# Nanobody variants against a four-helix bundle protein

The target is a four-helix bundle protein from the bacterial candidate phyla.

Target sequence: MQNRQIKNLQMSRHPIHLRSYKFTLSVVELAKSIRVDTINRSLVSQMIRSGTSVSANLQEADAGISRKDFINKITISLKEARETIYWLTLLKDSNYIALDRWQAIVSEGDEIARILAQIKINSQRQAVK

Starting nanobody, numbered sequentially along the chain: QVQLQESGGGLVQAGGSLRLSCAASGSTISKYIVTWYRQAPGKQREWVATMWTLGITHYASSVEGRFTLSRDNAKNTVYLQMNSLKPEDTAVYYCNLGRYRDTYWGQGTQVTVSS

The two are predicted to dock like this:
Amino acid sequence: MQNRQIKNLQMSRHPIHLRSYKFTLSVVELAKSIRVDTINRSLVSQMIRSGTSVSANLQEADAGISRKDFINKITISLKEARETIYWLTLLKDSNYIALDRWQAIVSEGDEIARILAQIKINSQRQAVK
Amino acid sequence: QVQLQESGGGLVQAGGSLRLSCAASGSTISKYIVTWYRQAPGKQREWVATMWTLGITHYASSVEGRFTLSRDNAKNTVYLQMNSLKPEDTAVYYCNLGRYRDTYWGQGTQVTVSS
Repeated sequence: MQNRQIKNLQMSRHPIHLRSYKFTLSVVELAKSIRVDTINRSLVSQMIRSGTSVSANLQEADAGISRKDFINKITISLKEARETIYWLTLLKDSNYIALDRWQAIVSEGDEIARILAQIKINSQRQAVK
Repeated sequence: QVQLQESGGGLVQAGGSLRLSCAASGSTISKYIVTWYRQAPGKQREWVATMWTLGITHYASSVEGRFTLSRDNAKNTVYLQMNSLKPEDTAVYYCNLGRYRDTYWGQGTQVTVSS
């Protein structure tokens, strides 16, 4: 029981997992700073859904046994990161979030997307051997 | 009225280190998202790093691994520790405090990295 708890803690602290979770927290903090109105409510909701799904799909990827399942979950996580960047950019262009807040969170989201893309490529190449 | 003072800039040799400070008065700095920007002559202002109110930090790719944000609530100050400085880091560095629609800028502090 203690070994499983220690192992789970170490997995949750893996570089991309911790980084994606911190990204999710910054998305939530940004959402709290937005005054929600009838126009932007669905946009803010979509940003939160996609932003939180990045980390959630990464957790599911580690739970999978097959390489195909892992690649699939990484691909979904990557898609959610790119979608989050889209909603953030739409909210910025619609004057609902400040440019500096957009720059900070999108830079991190873009970096996470680059890392996930590389993980996907590496996993696909290993399947050839 | 919220005011902020950047400090810690100067001249340093490449590979050296500097620590910039963003000290706030008139309000508690932990209520604000703290962002550092820099602007080199003839270039657009560039985002460097952000500390969210919960203490989460994000960095531009050009500085990640070299620059570190920290916060000292007792001194009402956010620090930007800049290590392994390069000539490309030469710029005026600005601190920005943001909360909801409120934003406050400092006057900037010059960082010059000689080769």

All structures and binding outcomes described here are computed, and none has been measured.

## 1. I33T and W52D

With I33T in CDR1 and W52D in CDR2, the variant is a poorer predicted binder than the starting nanobody, which remains the working design. Before the edits, binder I33 rests against target R101, and binder W52 spreads across target S26, E29, L30, R101 and I105. Afterwards the model cannot place the nanobody reliably. Trading a broad aromatic ring for a small carboxylate near acidic target E29 is a plausible cause, although the edits are not separated.

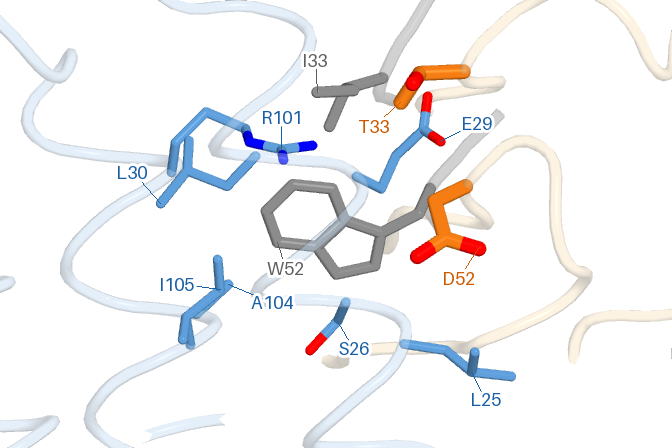
W52D and I33T near target S26, E29, R101 and I105, with old side chains in gray, new ones in orange and target residues in blue. The close-ups each come from a single predicted structure, whose polar contacts are dashed; the text counts only contacts that most of the models share.

## 2. Y100G

Y100G in CDR3 leaves predicted binding about the same, and the working design is unchanged. The binder's tyrosine lies against target S33, whereas the glycine makes a backbone hydrogen bond to target R101. The new bond may offset the lost packing, or the ring may contribute little in the first place.

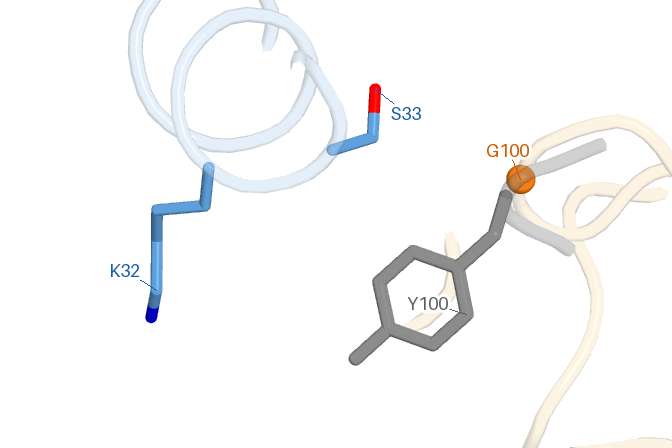
Y100G beside target K32 and S33.

## 3. I33K

I33K comes out behind the working design in the prediction and is dropped. The binder's isoleucine offers a nonpolar surface to target R101, and with lysine no dependable binding mode emerges. Placing a positive charge beside an arginine probably introduces repulsion where there was compact packing.

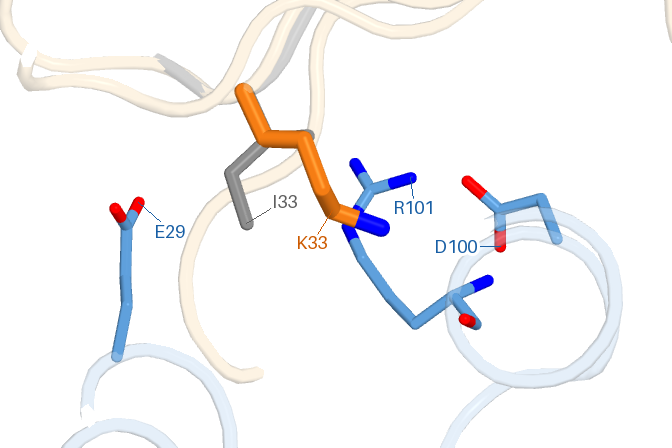
I33K laid onto the earlier design's pose, with target E29, D100 and R101.

## 4. L54N and H58N

The CDR2 edits L54N and H58N make the nanobody less likely to bind, by the model, and neither is kept. Binder L54 only grazes target E29, while binder H58 sits against target E108. The variant's placement is uncertain. Asparagine preserves some of histidine's hydrogen-bonding ability but lacks its ring, which may matter here, though either edit could be responsible.

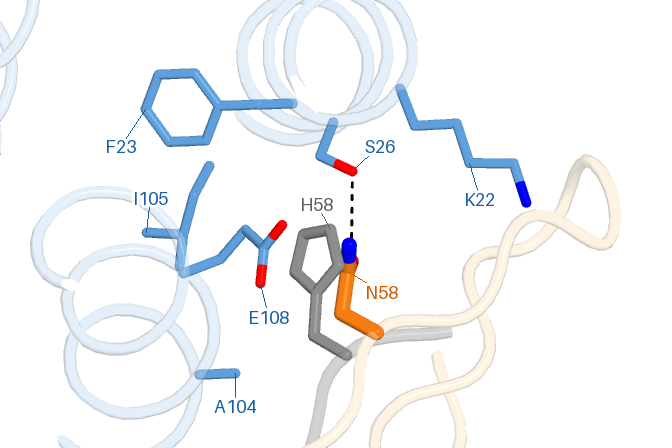
H58N near target K22, S26 and E108.

## 5. T28P, Y100G and R101L

Combining T28P in CDR1 with Y100G and R101L in CDR3 gives a better predicted binder, which becomes the working design. Binder position 28 has no lasting target contact before or after. Binder G100 again bonds through its backbone to target R101. The binder's own R101, which only skims target R35, gives way to a leucine that nestles against target loop residues I97 and A98.

Elsewhere, binder T103 gains a hydrogen bond to target R101. Binder W47 loses contact with target Q103, binder W52 loses target L30, and the salt bridge from binder E64 to target R19 disappears. Since Y100G alone changes little, replacing a positive charge near target arginines with nonpolar packing is an attractive explanation, but the leucine's effect is not isolated.

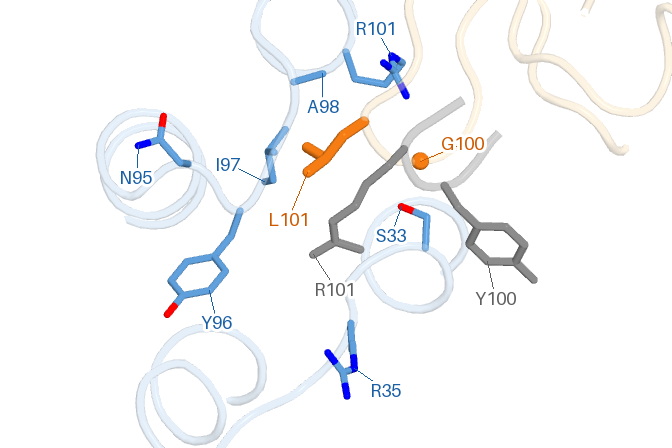
R101L and Y100G with target R35, I97, A98 and R101.

## 6. T35K

T35K in CDR1 is predicted to bind far worse than the working design and is discarded. The binder's threonine lightly touches target A104, and with lysine the model finds no convincing complex. A long, charged side chain probably fits poorly this close to the helix, especially with target R101 nearby.

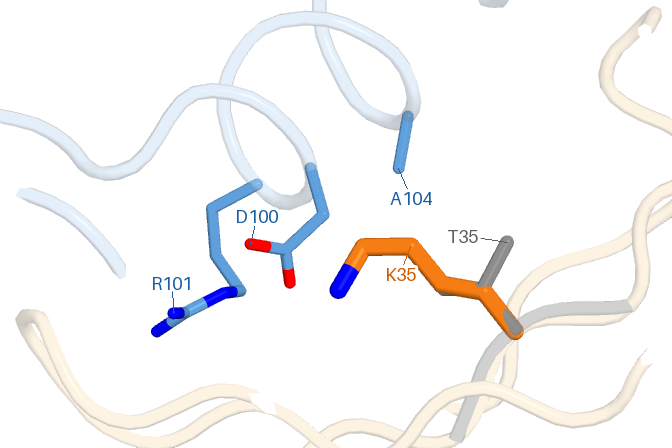
T35K laid onto the earlier design's pose, with target D100, R101 and A104.

## 7. W52H, H58N and R99E

The variant with W52H and H58N in CDR2 and R99E in CDR3 falls far behind in the prediction, so the working design stands. In that design, binder W52 covers target S26, E29 and I105. Binder H58 contacts target K22 and E108 and hydrogen-bonds to the K22 backbone, while binder R99 brushes target R101. The variant has no trustworthy placement. Shrinking both CDR2 side chains may cost too much packing, and the charge reversal's share is unknown.

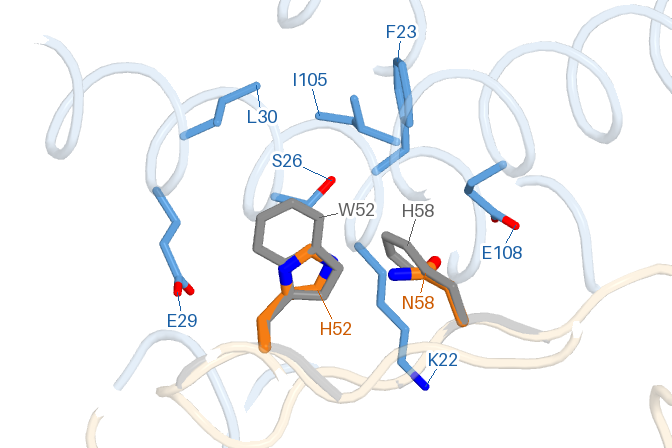
W52H and H58N laid onto the earlier design's pose, with target K22, S26, E29, I105 and E108.

## 8. I33L and L101Y

I33L in CDR1 and L101Y in CDR3 yield a poorer predicted binder and are not carried forward. Binder L33 only skirts target E29, D100 and R101, where isoleucine sits firmly against the arginine. Binder Y101 gives up the leucine's contacts with target I97 and A98, instead leaning on target Y96 and hydrogen-bonding to the backbones of target R35 and Y96.

Binder W47 and W52 regain target Q103 and L30, respectively, and binder H58 bonds to target S26, but binder T103 loses its bond to target R101. The result suggests that added hydrogen bonds need not compensate for lost nonpolar fit.

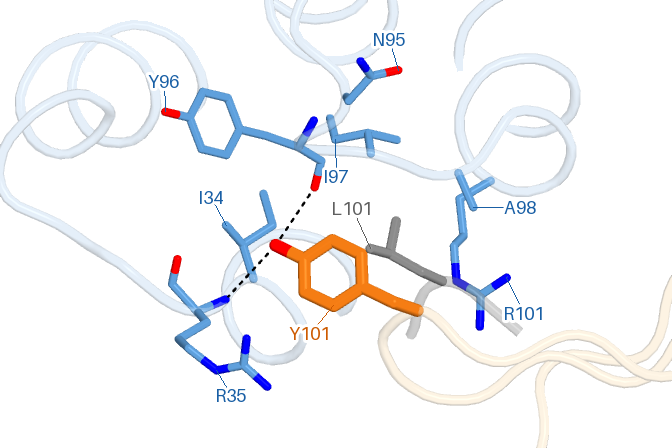
L101Y with target R35, Y96, I97 and A98.

## 9. T35A, G98I and D102R

With T35A in CDR1 and G98I and D102R in CDR3, the nanobody is predicted to bind worse, and the edits are set aside. Binder position 35 loses its light touch on target A104, and position 102 loses a backbone hydrogen bond to target R101. Binder G98 lies at the edge of that arginine, whereas I98 meets target P15 and H17 in a different binding mode. Bulk at position 98 may disturb the original fit, but the shift cannot be assigned to one edit.

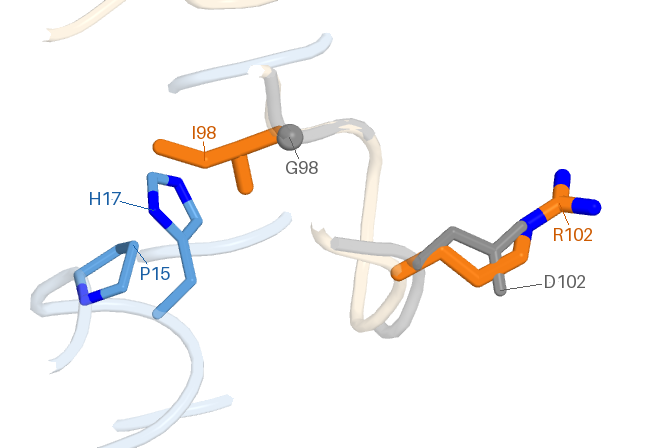
G98I and D102R with target P15 and H17, the old binder laid onto the new pose.

## 10. H58N and G98T

H58N in CDR2 together with G98T in CDR3 is much less likely to bind, by the model, and the working design is retained. The edits remove the histidine lying against target K22 and E108 and add a branched side chain near target R101. No reliable complex results. H58N has now appeared in several unfavorable combinations, which suggests a role for the histidine without isolating it.

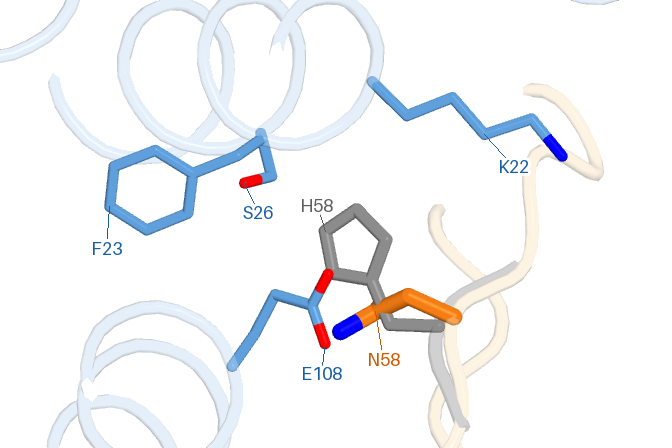
H58N laid onto the earlier design's pose, with target K22, S26 and E108.

## 11. W52L and G98D

Pairing W52L in CDR2 with G98D in CDR3 produces a far poorer predicted binder, which is not kept. The model cannot settle on a placement. Leucine is hydrophobic but probably too small to span target S26, E29 and I105 as tryptophan does. The binder's new aspartate could in principle attract target R101, yet it also removes glycine's backbone freedom.

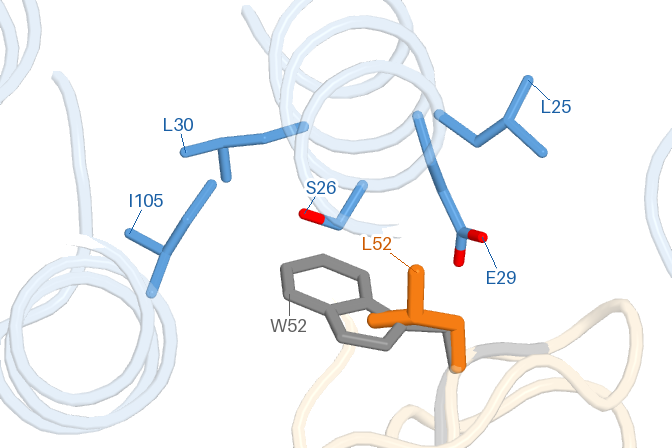
W52L laid onto the earlier design's pose, with target S26, E29 and I105.

## 12. W52Y

W52Y alone comes out far behind in the prediction, and tryptophan stays in the working design. With tyrosine replacing the side chain that covers target S26, E29 and I105, the complex becomes uncertain. This edit isolates binder position 52 and indicates that an aromatic ring is not enough. The size and shape of tryptophan's fused rings probably matter.

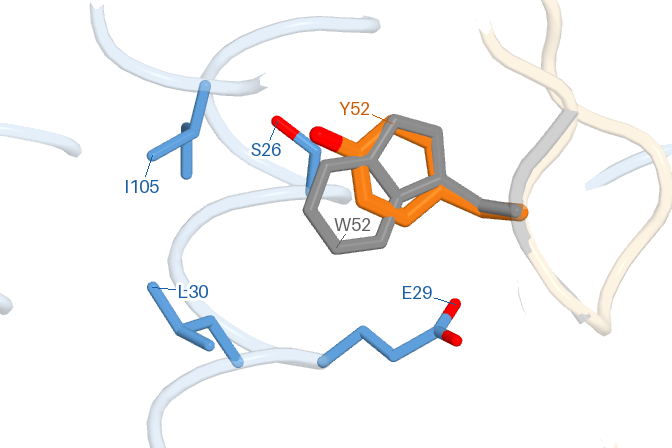
W52Y laid onto the earlier design's pose, with target S26, E29, L30 and I105.

## 13. T53E, H58F and G100Y

The variant carrying T53E and H58F in CDR2 and G100Y in CDR3 is predicted to bind far worse and is dropped. In the working design, binder T53 rests on target E29 and hydrogen-bonds to it through both backbone and side chain. Binder H58 bonds to the target K22 backbone, and binder G100 to target R101. The variant finds no dependable position. Glutamate would be expected to repel target E29, and phenylalanine lacks histidine's polar nitrogens, so several causes are plausible.

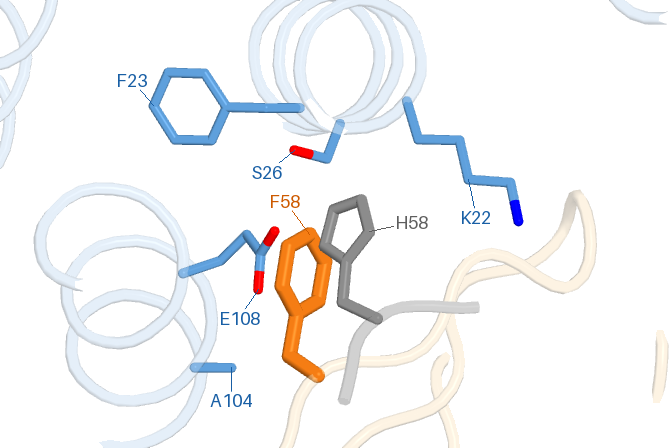
H58F near target K22, S26 and E108.

## 14. W52G and G98A

W52G in CDR2 and G98A in CDR3 leave the nanobody far less likely to bind, by the model, and both are discarded. Glycine strips away the surface that meets target S26, E29 and I105, while alanine adds a methyl group near target R101. The model offers no convincing placement. Given the W52Y result, losing tryptophan could be explanation enough.

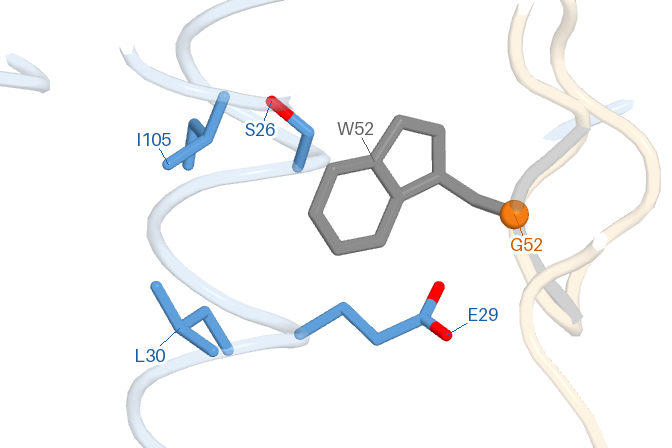
W52G laid onto the earlier design's pose, with target S26, E29 and I105.

## 15. L54P, H58E and G98T

L54P and H58E in CDR2, with G98T in CDR3, give a much poorer predicted binder, and the working design holds. Before the edits, binder L54 and G98 graze target E29 and R101, respectively, and binder H58 contacts target K22 and E108. Afterwards the binding mode is unresolved. The new glutamate may repel target E108, and either proline or threonine could distort its loop.

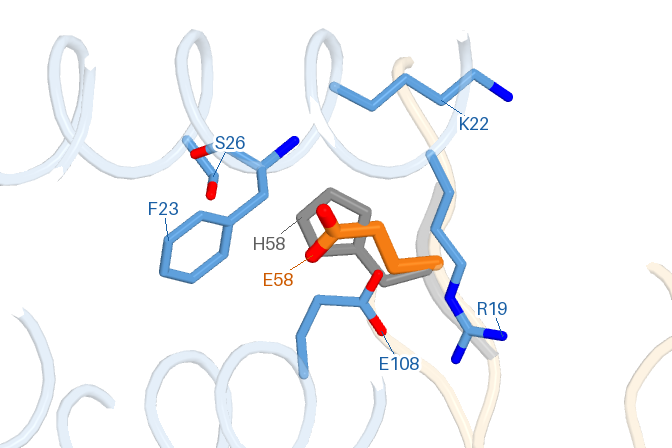
H58E laid onto the earlier design's pose, with target R19, K22 and E108.

## 16. L54S and Y59Q

The CDR2 edits L54S and Y59Q come out ahead in the prediction and are both carried into the working design. Where leucine only brushes target E29, binder S54 makes a backbone hydrogen bond to it. Binder Y59 has faint contacts with target R19 and E108, and Q59 has none that persist. Binder W47 and W52 recover target Q103 and L30, respectively, and binder H58 bonds to target S26. A small polar residue may let the loop settle around the carboxylate of target E29, although Y59Q could also contribute.

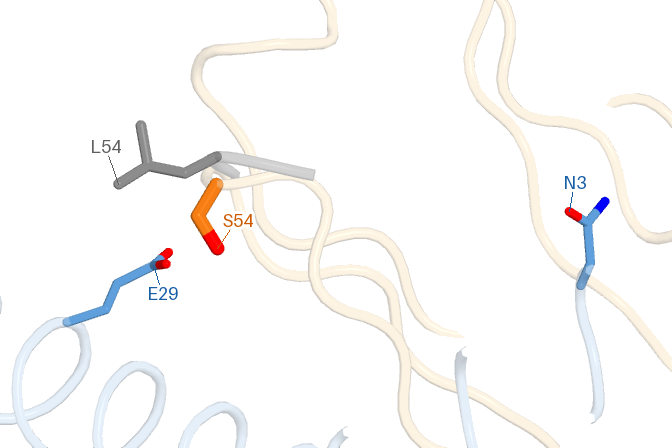
L54S with target E29 and N3.

## 17. T50D

T50D in CDR2 is predicted to bind far worse than the working design and is not retained. The binder's threonine sits against target A104, and aspartate leaves the model without a reliable complex. Alanine's methyl group offers a carboxylate no partner, so burying a charge there is probably costly.

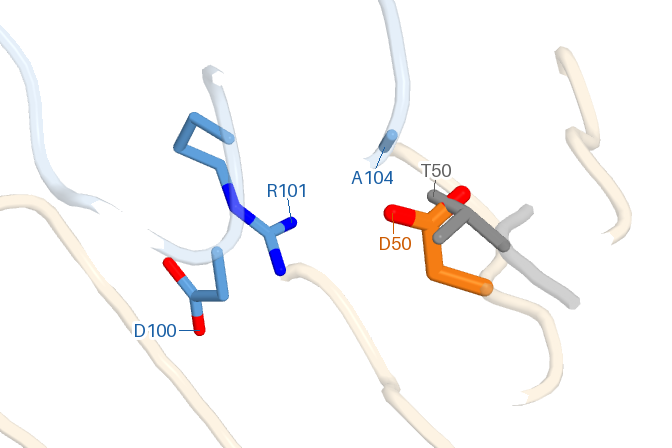
T50D near target D100, R101 and A104.

## 18. I33V

I33V in CDR1 is a better predicted binder and becomes the working design. Valine keeps the isoleucine's contact with target R101. Framework residue Y37 of the binder gains a hydrogen bond to target Q103, while binder T103 loses its bond to target R101. Valine retains isoleucine's nonpolar, β-branched shape with less bulk, which may allow closer seating, but the contacts do not fully explain the gain.

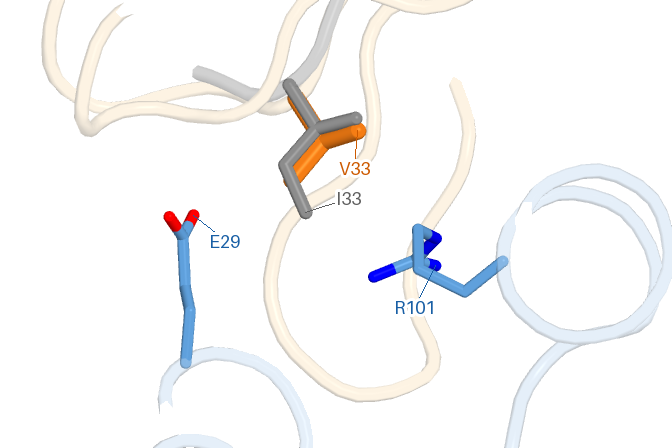
I33V with target E29 and R101.

## The best design and what the target favors

Variant 18 is the best design overall. It carries T28P, I33V, L54S, Y59Q, Y100G and R101L, has a confidently modelled interface, and is predicted to bind far better than the starting nanobody.

Final sequence: QVQLQESGGGLVQAGGSLRLSCAASGSPISKYVVTWYRQAPGKQREWVATMWTSGITHQASSVEGRFTLSRDNAKNTVYLQMNSLKPEDTAVYYCNLGRGLDTYWGQGTQVTVSS

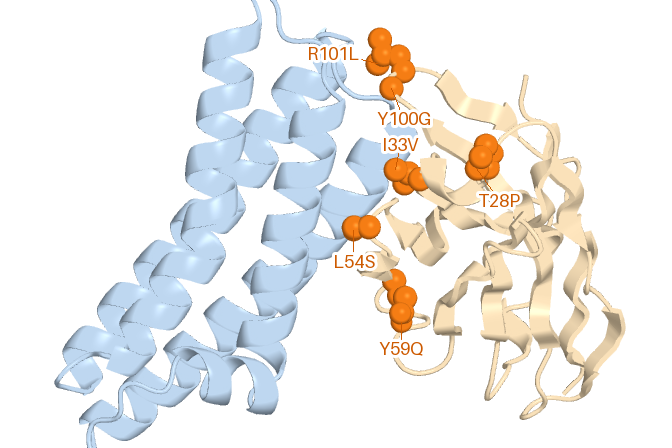
The final complex, with the target in pale blue, the binder in pale orange and side chains that differ from the start as orange spheres.

The predictions favor an interface built around binder W52, which covers target S26, E29, L30, R101 and I105 and loses out even to no more than a swap for tyrosine. Beside it, small hydroxyl-bearing residues suit target E29, with binder T53 and S54 both hydrogen-bonding through backbone and side chain. Histidine appears preferred at binder position 58, between target S26 and E108, though it is only ever replaced alongside other edits.

Target R101 and A104 favor compact, uncharged partners: valine at binder position 33 and threonine at 50. In CDR3, the favored design has a backbone bond from G100 to target R101 and a leucine at 101 against target I97 and A98. Binder Y37 and W47 extend the interface over target D100, Q103, A104 and S107, binder I56 meets target K22 and L25, and binder E64 pairs with target R19 despite lying near acidic target E111.

The predictions argue most directly against replacing binder W52, placing lysine at 33 or 35, and placing aspartate at 50. From combined edits alone, they also disfavor acidic residues at binder positions 53 and 58 and any side chain in place of binder G98.